# Designing a minibinder against a 2Fe-2S ferredoxin-type domain

The surface covered by this binder consisted mostly of loops: a cysteine-rich stretch, a neighbouring strand and several acidic side chains around the edge. It belonged to a 2Fe-2S ferredoxin-type domain-containing protein from a Flavobacteriaceae bacterium, and the sequence used may be just one domain of that protein.

Target sequence: MNDEAFLKIILDGQENVLTIDSSKTILDWALDNEIDAPYSCQGGACCTCIARLKNGEVEMSENSILSQEEIDEGLILTCISIPKTKNILVDYDDI

Starting binder, 71 residues: GFERLIRILRVLLRILERVKGPRYRRLKKILIHLFKIIRRYRRNGEDEDELIRNIENAIDYIIYKIRRRRQ

The two are predicted to dock like this:
């Protein structure tokens, strides 16, 4: 649902906080707010958009090339990750 | 196949080990994850053409970021 949520993104040692909802992926929120987030495919088939989810929950909307072990350690592909909680912390620098 | 990709990744790894900075550190980590993905598929005994193309796209991204240096 379109409840407002807060997304903190760590990238290249910088913290960015965005007001978001569940309508777009984490990557799309970053790009729409002029954060130079890494990506190449946008379909979950490569790992260029990889980040670590340190707080909150996301749903990855497609099959990911990440192993279950990697997912259990908190790794996500931001190009296919939809926000599910009100506070989310994504760290591109800890992968 | 994967043999060519592995050779390219090894060259990129050597390049990335000689440079400093948080951006290059992240590129090295992405590259290490690409090795893990290839190793998993080689163990399973299947090559997927789509996976190969997507790994090639990730390699192109890494090369592009190395050549541009930090922005």
């Amino acid at each position: 649902m379109n409840d407002e949520a807060f997304l903190k993104i760590i990238l290249d040692g910088q913290e960015n906080v965005l007001t978001i909802d569940s309508s777009k992926t984490i990557l799309d929120w970053a790009l729409d707010n002029e954060i130079d987030a890494p990506y190449s495919c946008q379909g979950g088939a490569c790992c260029t958009c990889i980040a670590r989810l340190k707080n909150g929950e996301v749903e990855m909307s497609e099959n990911s090339i990440l192993s279950q072990e990697e997912i259990d350690e908190g790794l996500i592909l931001t190009c296919i990750s939809i926000p599910k909680t009100k506070n989310i912390l994504v760290d591109y620098d800890d992968i | 196949g994967f043999e060519r990709l592995i050779r390219i990744l090894r060259v990129l790894l050597r390049i990335l080990e000689r440079v400093k900075g948080p951006r290059y550190r992240r590129l090295k980590k992405i590259l290490i994850h690409l090795f893990k993905i290839i190793r998993r598929y080689r163990r399973n005994g299947e090559d997927e053409d789509e996976l190969i193309r997507n790994i090639e796209n990730a390699i192109d991204y890494i090369i592009y970021k190395i050549r541009r240096r930090r922005q």

All the structures and outcomes described here came from computer models, and none was measured in an experiment.

At the start, the binder's second helix lay across target Cys47, Ile50, Ile65 and Ile95, while its third helix met target Pro38, Ala45 and Thr48. Salt bridges ran from binder Arg26, Arg40 and Lys65 to acidic residues on the target. A script chose the swaps, and each variant was built on and compared with the template, meaning the best design up to that point.

## The face over target Ile50 and the cysteine loop

H33Y/N57M ranked higher than the starting design. On the binder's second helix, His33 had packed only against target Ile50, whereas Tyr33 also reached Glu70, Leu75 and Ile95. On the third helix, Asn57 had only grazed target Ser40, and Met57 settled against both Ser40 and Cys41. Meanwhile binder Arg26 traded its salt bridges with target Asp12 and Asp93 for packing on Pro38 and hydrogen bonds to the backbone of Thr48 and Ile50. Binder Lys65 lost its bridge to target Asp36.

Both new side chains offered more nonpolar surface, which plausibly outweighed the lost charge pairs, but neither swap was tested alone, so the credit could not be divided. This variant became the template.

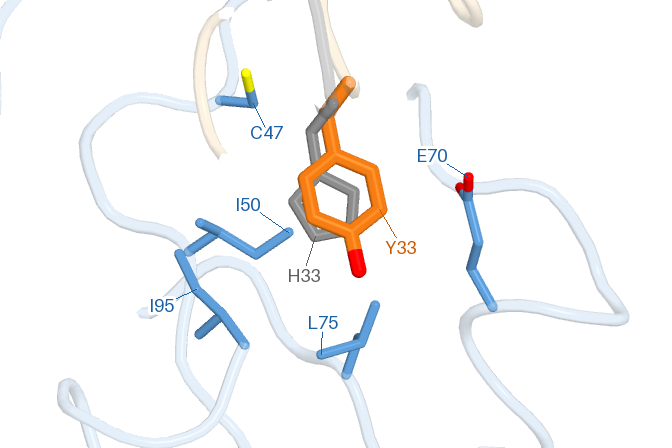
H33Y is shown with the old side chain in gray, the new one in orange, and target residues Cys47, Ile50, Glu70, Leu75 and Ile95 in blue. Only one of the repeated predictions is pictured each time, with dashes for its possible hydrogen bonds; the text goes by what most predictions agree on, which may be fewer bonds.

I30F was predicted to bind better than that template. Binder Ile30, roughly one helical turn from Tyr33, had touched only target Thr48. Phe30 kept that contact and added Cys47, Ile50 and Ile95. A flat, nonpolar ring probably suited this patch because it could span side chains that the shorter isoleucine did not reach.

Binder Arg26 moved again, leaving target Pro38, Thr48 and Ile50 to pack on Leu11 and recover its salt bridge with Asp12. Binder Pro22 also came to rest on target Asp12. Phe30 was carried forward together with Tyr33 and Met57.

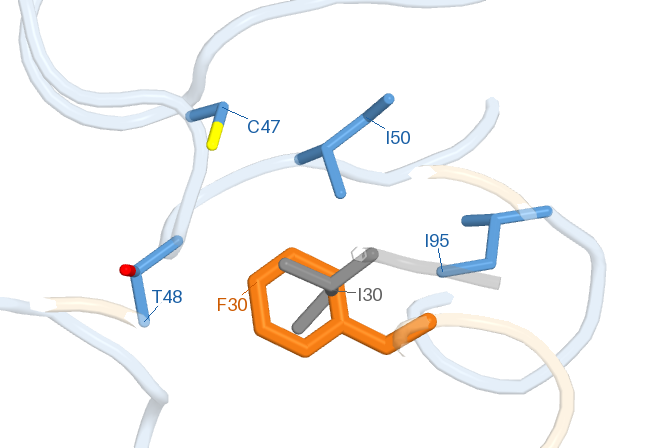
I30F is shown among target residues Cys47, Thr48, Ile50 and Ile95.

## The first helix and the N-terminus

E17R scored below the template. Position 17 sat in the binder's first helix, and neither glutamate nor arginine made a steady contact with the target there. The only interface change was a new hydrogen bond from binder Tyr41 to the backbone of target Ser64, which did not explain the drop. Extra positive charge might look attractive against an acidic target, but at this position it did not pay, and Glu17 stayed.

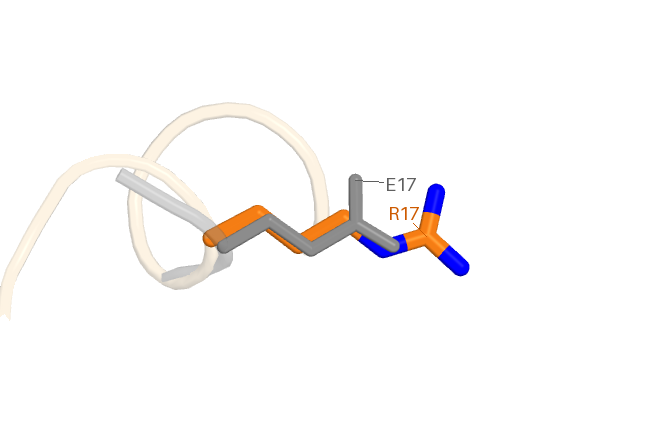
E17R is shown, with no target residue near enough to be drawn.

G1S ranked about level with the template. The binder's first residue had no lasting contact with the target as either glycine or serine. Binder Ile37 lost its packing on target Cys47, with no evident cost overall. A small substitution at a chain end would often be this uneventful, and the template kept Gly1.

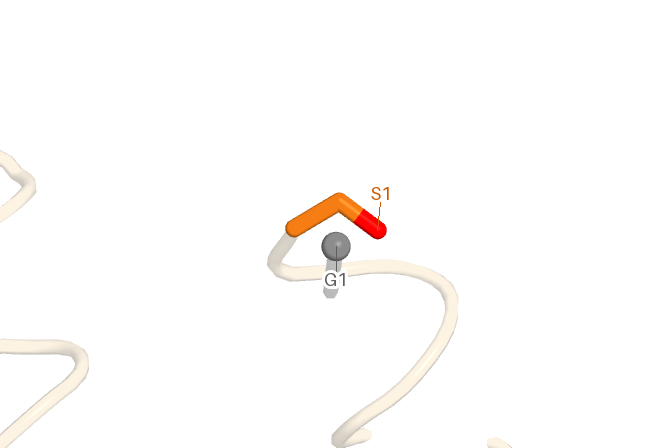
G1S is shown at the binder's N-terminus, with no target residue within drawing range.

## The third helix against target Pro38

Y61Q ranked far lower than the template. Binder Tyr61 had packed against target Pro38 and Thr48. Gln61 held on to Thr48 and formed a hydrogen bond to the backbone of target Tyr39, but it lost Pro38. Aromatic rings often pack well against proline, and a flexible amide apparently made a poor substitute, even with a new hydrogen bond. The swap was dropped.

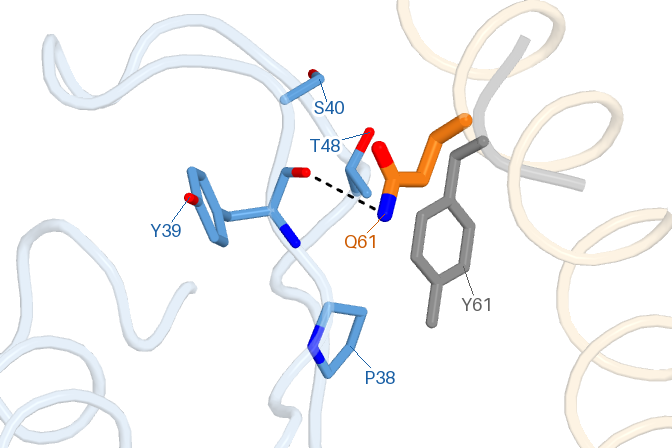
Y61Q is shown beside target residues Pro38, Tyr39, Ser40 and Thr48.

Y61W was expected to hurt binding, though less than glutamine. Trp61 packed on the same target residues as tyrosine, Pro38 and Thr48, so the visible differences lay elsewhere. Binder Arg26 left target Leu11 and Asp12 for Pro38 and the backbone of Thr48 and Ile50, and binder Ile37 came off target Cys47.

The larger ring may have disturbed the fit nearby while gaining no new partner. Together, the two variants suggested that position 61 needed an aromatic ring of about tyrosine's size, and Tyr61 remained.

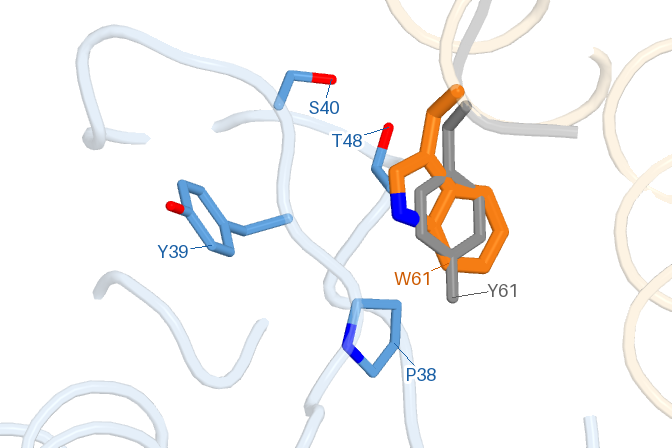
Y61W is shown next to target residues Pro38, Tyr39, Ser40 and Thr48.

## The middle of the second helix

F30Y ranked worse than the template. Tyr30 still packed on target Thr48, Ile50 and Ile95, and it gained a hydrogen bond to the Thr48 backbone, but the Cys47 contact of Phe30 disappeared. Binder Pro22 and Arg23 both left target Asp12, and binder Arg26 left Tyr92, while binder Tyr41 picked up target Ile65.

The two side chains differ by just a hydroxyl. Satisfying that group may have pulled the ring away from its better packing position, and phenylalanine was retained.

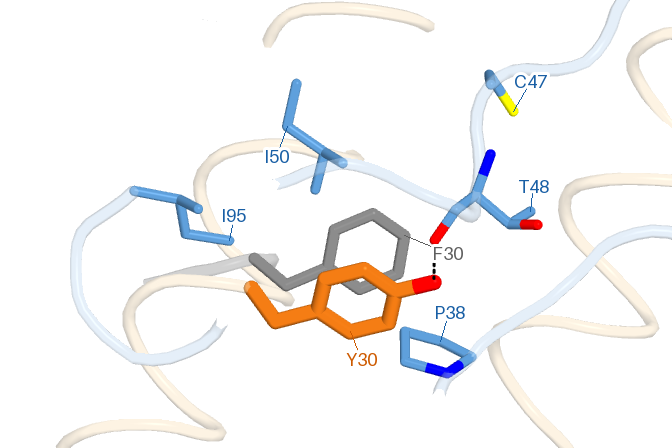
F30Y is shown with target residues Pro38, Cys47, Thr48, Ile50 and Ile95.

F30T/Y33M was predicted to bind worse than the template. Where Phe30 had been well packed, the small Thr30 only brushed target Cys47, Thr48 and Ile95. In this template, binder Tyr33 lay against target Ile50 and Glu70 and also hydrogen-bonded to Glu70. Met33 kept that packing and added Cys47, but could not supply the hydrogen bond.

Binder Arg26 again swung from target Leu11 and Asp12 toward Pro38, Thr48 and Ile50, and binder Lys29 lost its bond to the backbone of target Asp93. Removing both rings probably left the centre underpacked, although each swap's share was unknown. Neither was kept.

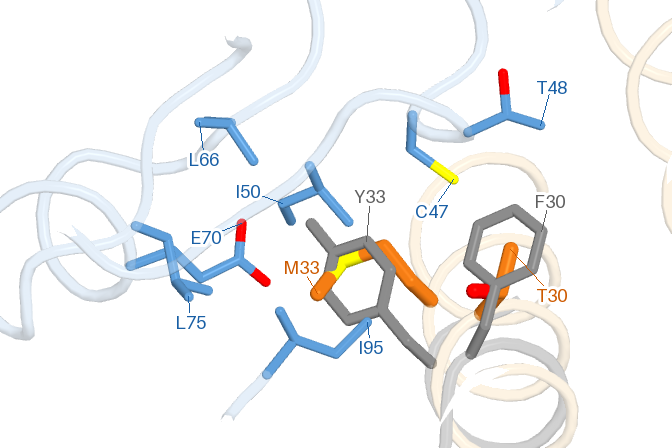
Y33M and F30T are shown among target residues Cys47, Thr48, Ile50, Leu66, Glu70, Leu75 and Ile95.

## The edge at target Ile65 and Glu70

R40F scored far below the template. Binder Arg40, toward the end of the second helix, had hydrogen-bonded to the backbone of target Ile65 and formed a salt bridge with target Glu70. With phenylalanine there, the model could no longer place the binder reliably, so there were no new contacts to interpret. Arginine can serve a backbone carbonyl and a carboxylate at once, and a hydrocarbon ring can replace neither interaction. Arg40 stayed.

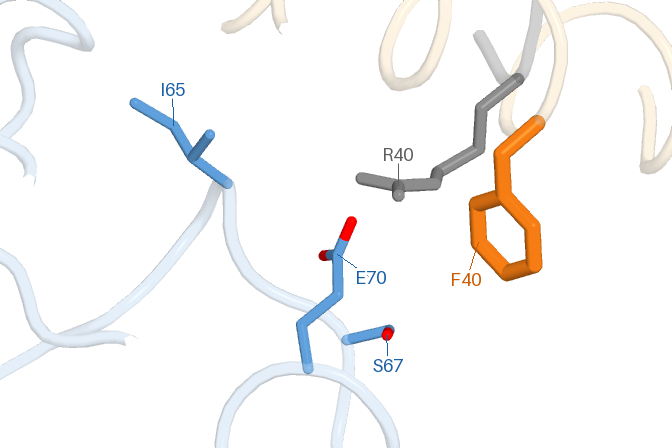
R40F is shown near target residues Ile65, Ser67 and Glu70.

P22T/R40Y also ranked far worse than the template. Binder Pro22 had rested on target Asp12, and Arg40 had held Ile65 and Glu70 at the opposite end of the helix. Once more, the predicted placement was too uncertain to read. Tyrosine offered a hydrogen-bond donor but no positive charge, so losing arginine could have been enough to explain the result. The effect of Thr22 could not be separated out, and both swaps were discarded.

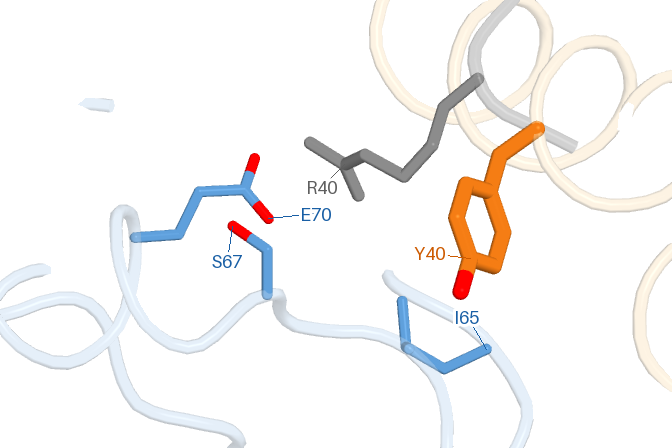
R40Y is shown alongside target residues Ile65, Ser67 and Glu70.

## The second helix against target Thr48 and Ile95

F30K ranked lower than the template. Lys30 gave up the packing of Phe30 on target Cys47, Thr48 and Ile50, kept Ile95, and hydrogen-bonded to the backbone of target Tyr92. The binder shifted on the target. Its Pro22 and Arg23 left target Asp12, while its Arg26 left Leu11 and gained packing and a backbone hydrogen bond at Asp12. Binder Tyr41 met target Ile65.

A slender, charged side chain seemed poorly matched to this largely nonpolar patch, despite the acidic residues around it. The template was unchanged.

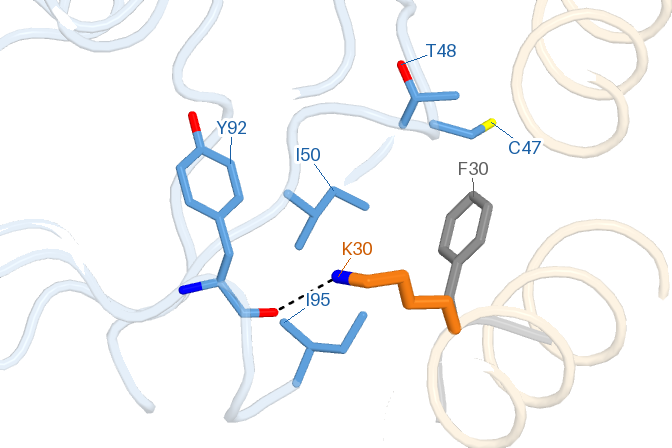
F30K is shown with target residues Cys47, Thr48, Ile50, Tyr92 and Ile95.

F30Y/M57A scored below the template. Tyr30 again lost target Cys47 and bonded to the Thr48 backbone, this time packing on Pro38 as well as Thr48, Ile50 and Ile95. Binder Met57 had lain against target Cys41, whereas Ala57 hardly reached Ser40.

The binder's position changed too. Its Tyr33 lost the hydrogen bond to target Glu70 but gained packing and a backbone bond at Cys47, and its Ile37 met target Ile65. Binder Pro22 left target Asp12, and binder Lys29 released the Asp93 backbone. Since F30Y had already ranked lower alone, this variant did not establish how much Met57 mattered, and it was set aside.

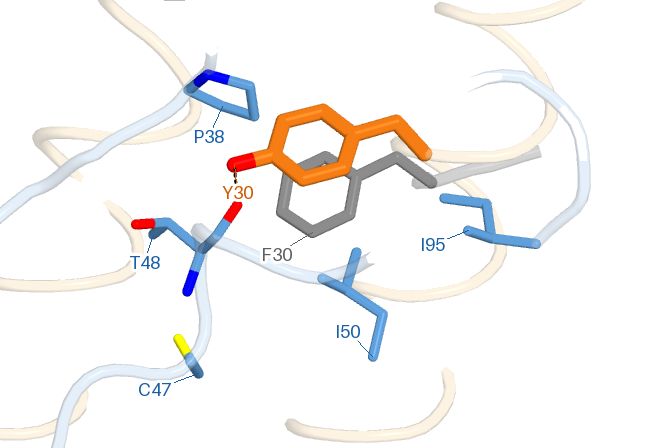
F30Y from the double variant is shown among target residues Pro38, Cys47, Thr48, Ile50 and Ile95.

K29Q/Y33M was expected to hurt relative to the template. Binder Lys29 had hydrogen-bonded to the backbone of target Asp93, while Gln29 made only glancing contact with Asp93, Asp94 and Ile95. Met33 packed on target Ile50 and Leu75 but lost Glu70, and binder Lys36 lost its salt bridge to that same glutamate.

Binder Pro22 and Ile37 also came off target Asp12 and Cys47. In return, binder Leu34 reached target Cys47, Arg40 reached Ser67, and Tyr41 bonded to the Ser64 backbone. Weaker polar contacts at two acidic sites were a plausible cause, but neither swap could be blamed individually, and neither was carried forward.

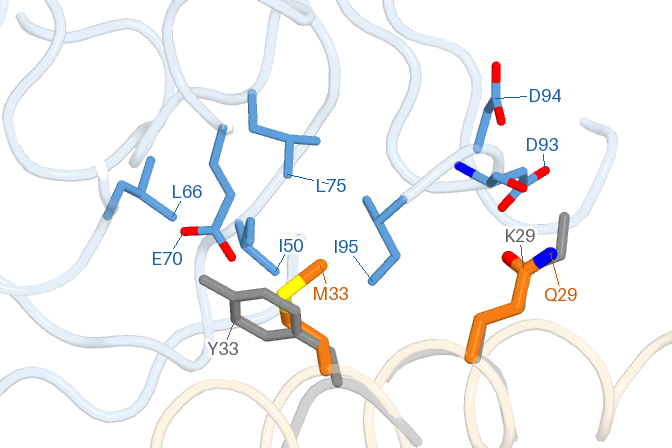
Y33M and K29Q are shown with target residues Ile50, Leu66, Glu70, Leu75, Asp93, Asp94 and Ile95.

F30W was predicted to bind far worse than the template. Trp30 packed on target Pro38 and Ile95, abandoning Cys47, Thr48 and Ile50. Binder Lys29 and Tyr41 lost their hydrogen bonds to the backbone of target Asp93 and Ile65, respectively, although binder Tyr33 gained target Leu75. The double ring was probably too bulky for the space that phenylalanine filled, so being aromatic and hydrophobic was not sufficient. Phe30 remained.

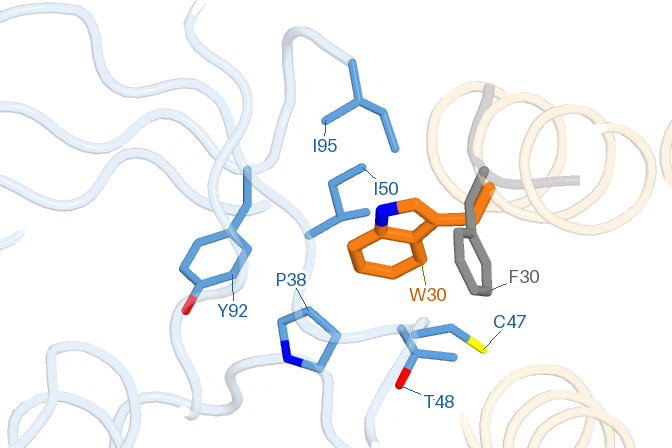
F30W is shown beside target residues Pro38, Cys47, Thr48, Ile50, Tyr92 and Ile95.

## The two ends of the second helix

R40L ranked far lower than the template. Leucine could provide neither the hydrogen bond to the backbone of target Ile65 nor the salt bridge with Glu70, and the model found no dependable binding arrangement. Because leucine is smaller than the rings tried here and sits comfortably in helices, aromatic bulk was unlikely to be the whole problem. The loss of arginine's charge and hydrogen bonding fitted all three replacements, and Arg40 was kept.

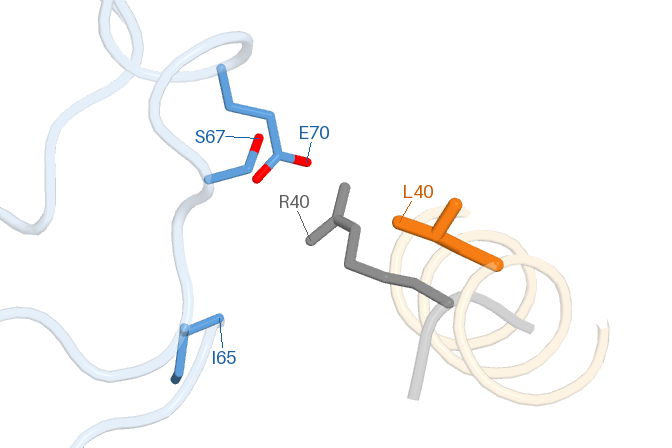
R40L is shown facing target residues Ile65, Ser67 and Glu70.

V19M ranked higher than the template. Position 19 lay in the binder loop leading into the second helix, and neither valine nor methionine touched the target consistently. No contacts were gained or lost elsewhere, so the interface offered no explanation. An effect on the binder's own loop or packing was possible but unproven. Met19 was carried forward.

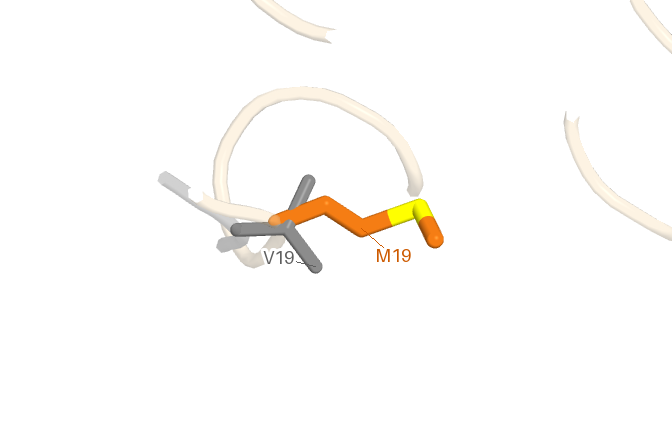
V19M is shown, with no target residue close enough to appear.

## What this target wants from a binder

The best design overall carried V19M/I30F/H33Y/N57M. It ranked far better than the starting binder, and its interface was modelled with confidence.

Final sequence: GFERLIRILRVLLRILERMKGPRYRRLKKFLIYLFKIIRRYRRNGEDEDELIRNIEMAIDYIIYKIRRRRQ

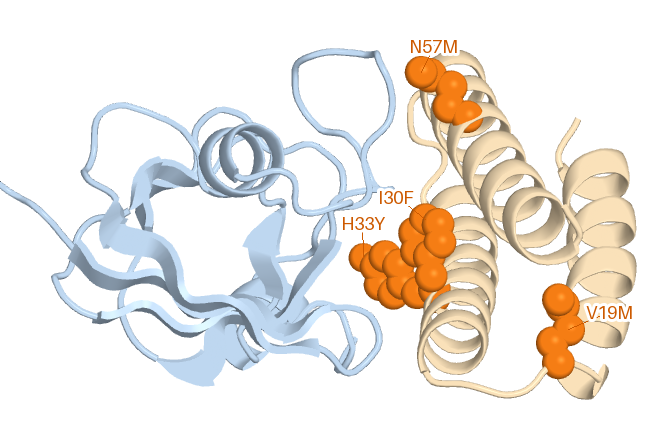
The whole final complex is shown with the target in pale blue, the binder in pale orange, and the side chains that differ from the start as orange spheres.

The predictions favored a centre of closely fitted aromatic rings. Binder position 30 did best as phenylalanine, spanning target Cys47, Thr48, Ile50 and Ile95. Position 61 did best as tyrosine, lying against target Pro38 and Thr48. Tyr33, which packed on target Ile50 and bonded to Glu70, and Met57, which covered target Ser40 and Cys41, were favored as a pair.

Around that centre, the models favored positive side chains with specific partners. The clearest was binder Arg40, linking the backbone of target Ile65 to Glu70. The final design also paired binder Arg26 with target Asp12 and Asp93, Lys29 with the Asp93 backbone, Lys36 with Glu70, and Lys65 with Asp36, though these were not tested individually. Away from the interface, Met19 was preferred for reasons that remained unclear.

The predictions argued most strongly against uncharged, hydrophobic replacements at position 40, tryptophan at position 30 and glutamine at position 61. They also disfavored tyrosine or lysine at 30, tryptophan at 61 and arginine at 17. At both aromatic positions tested singly, the favored side chain was the one that preserved close packing, even when an alternative offered an extra hydrogen bond.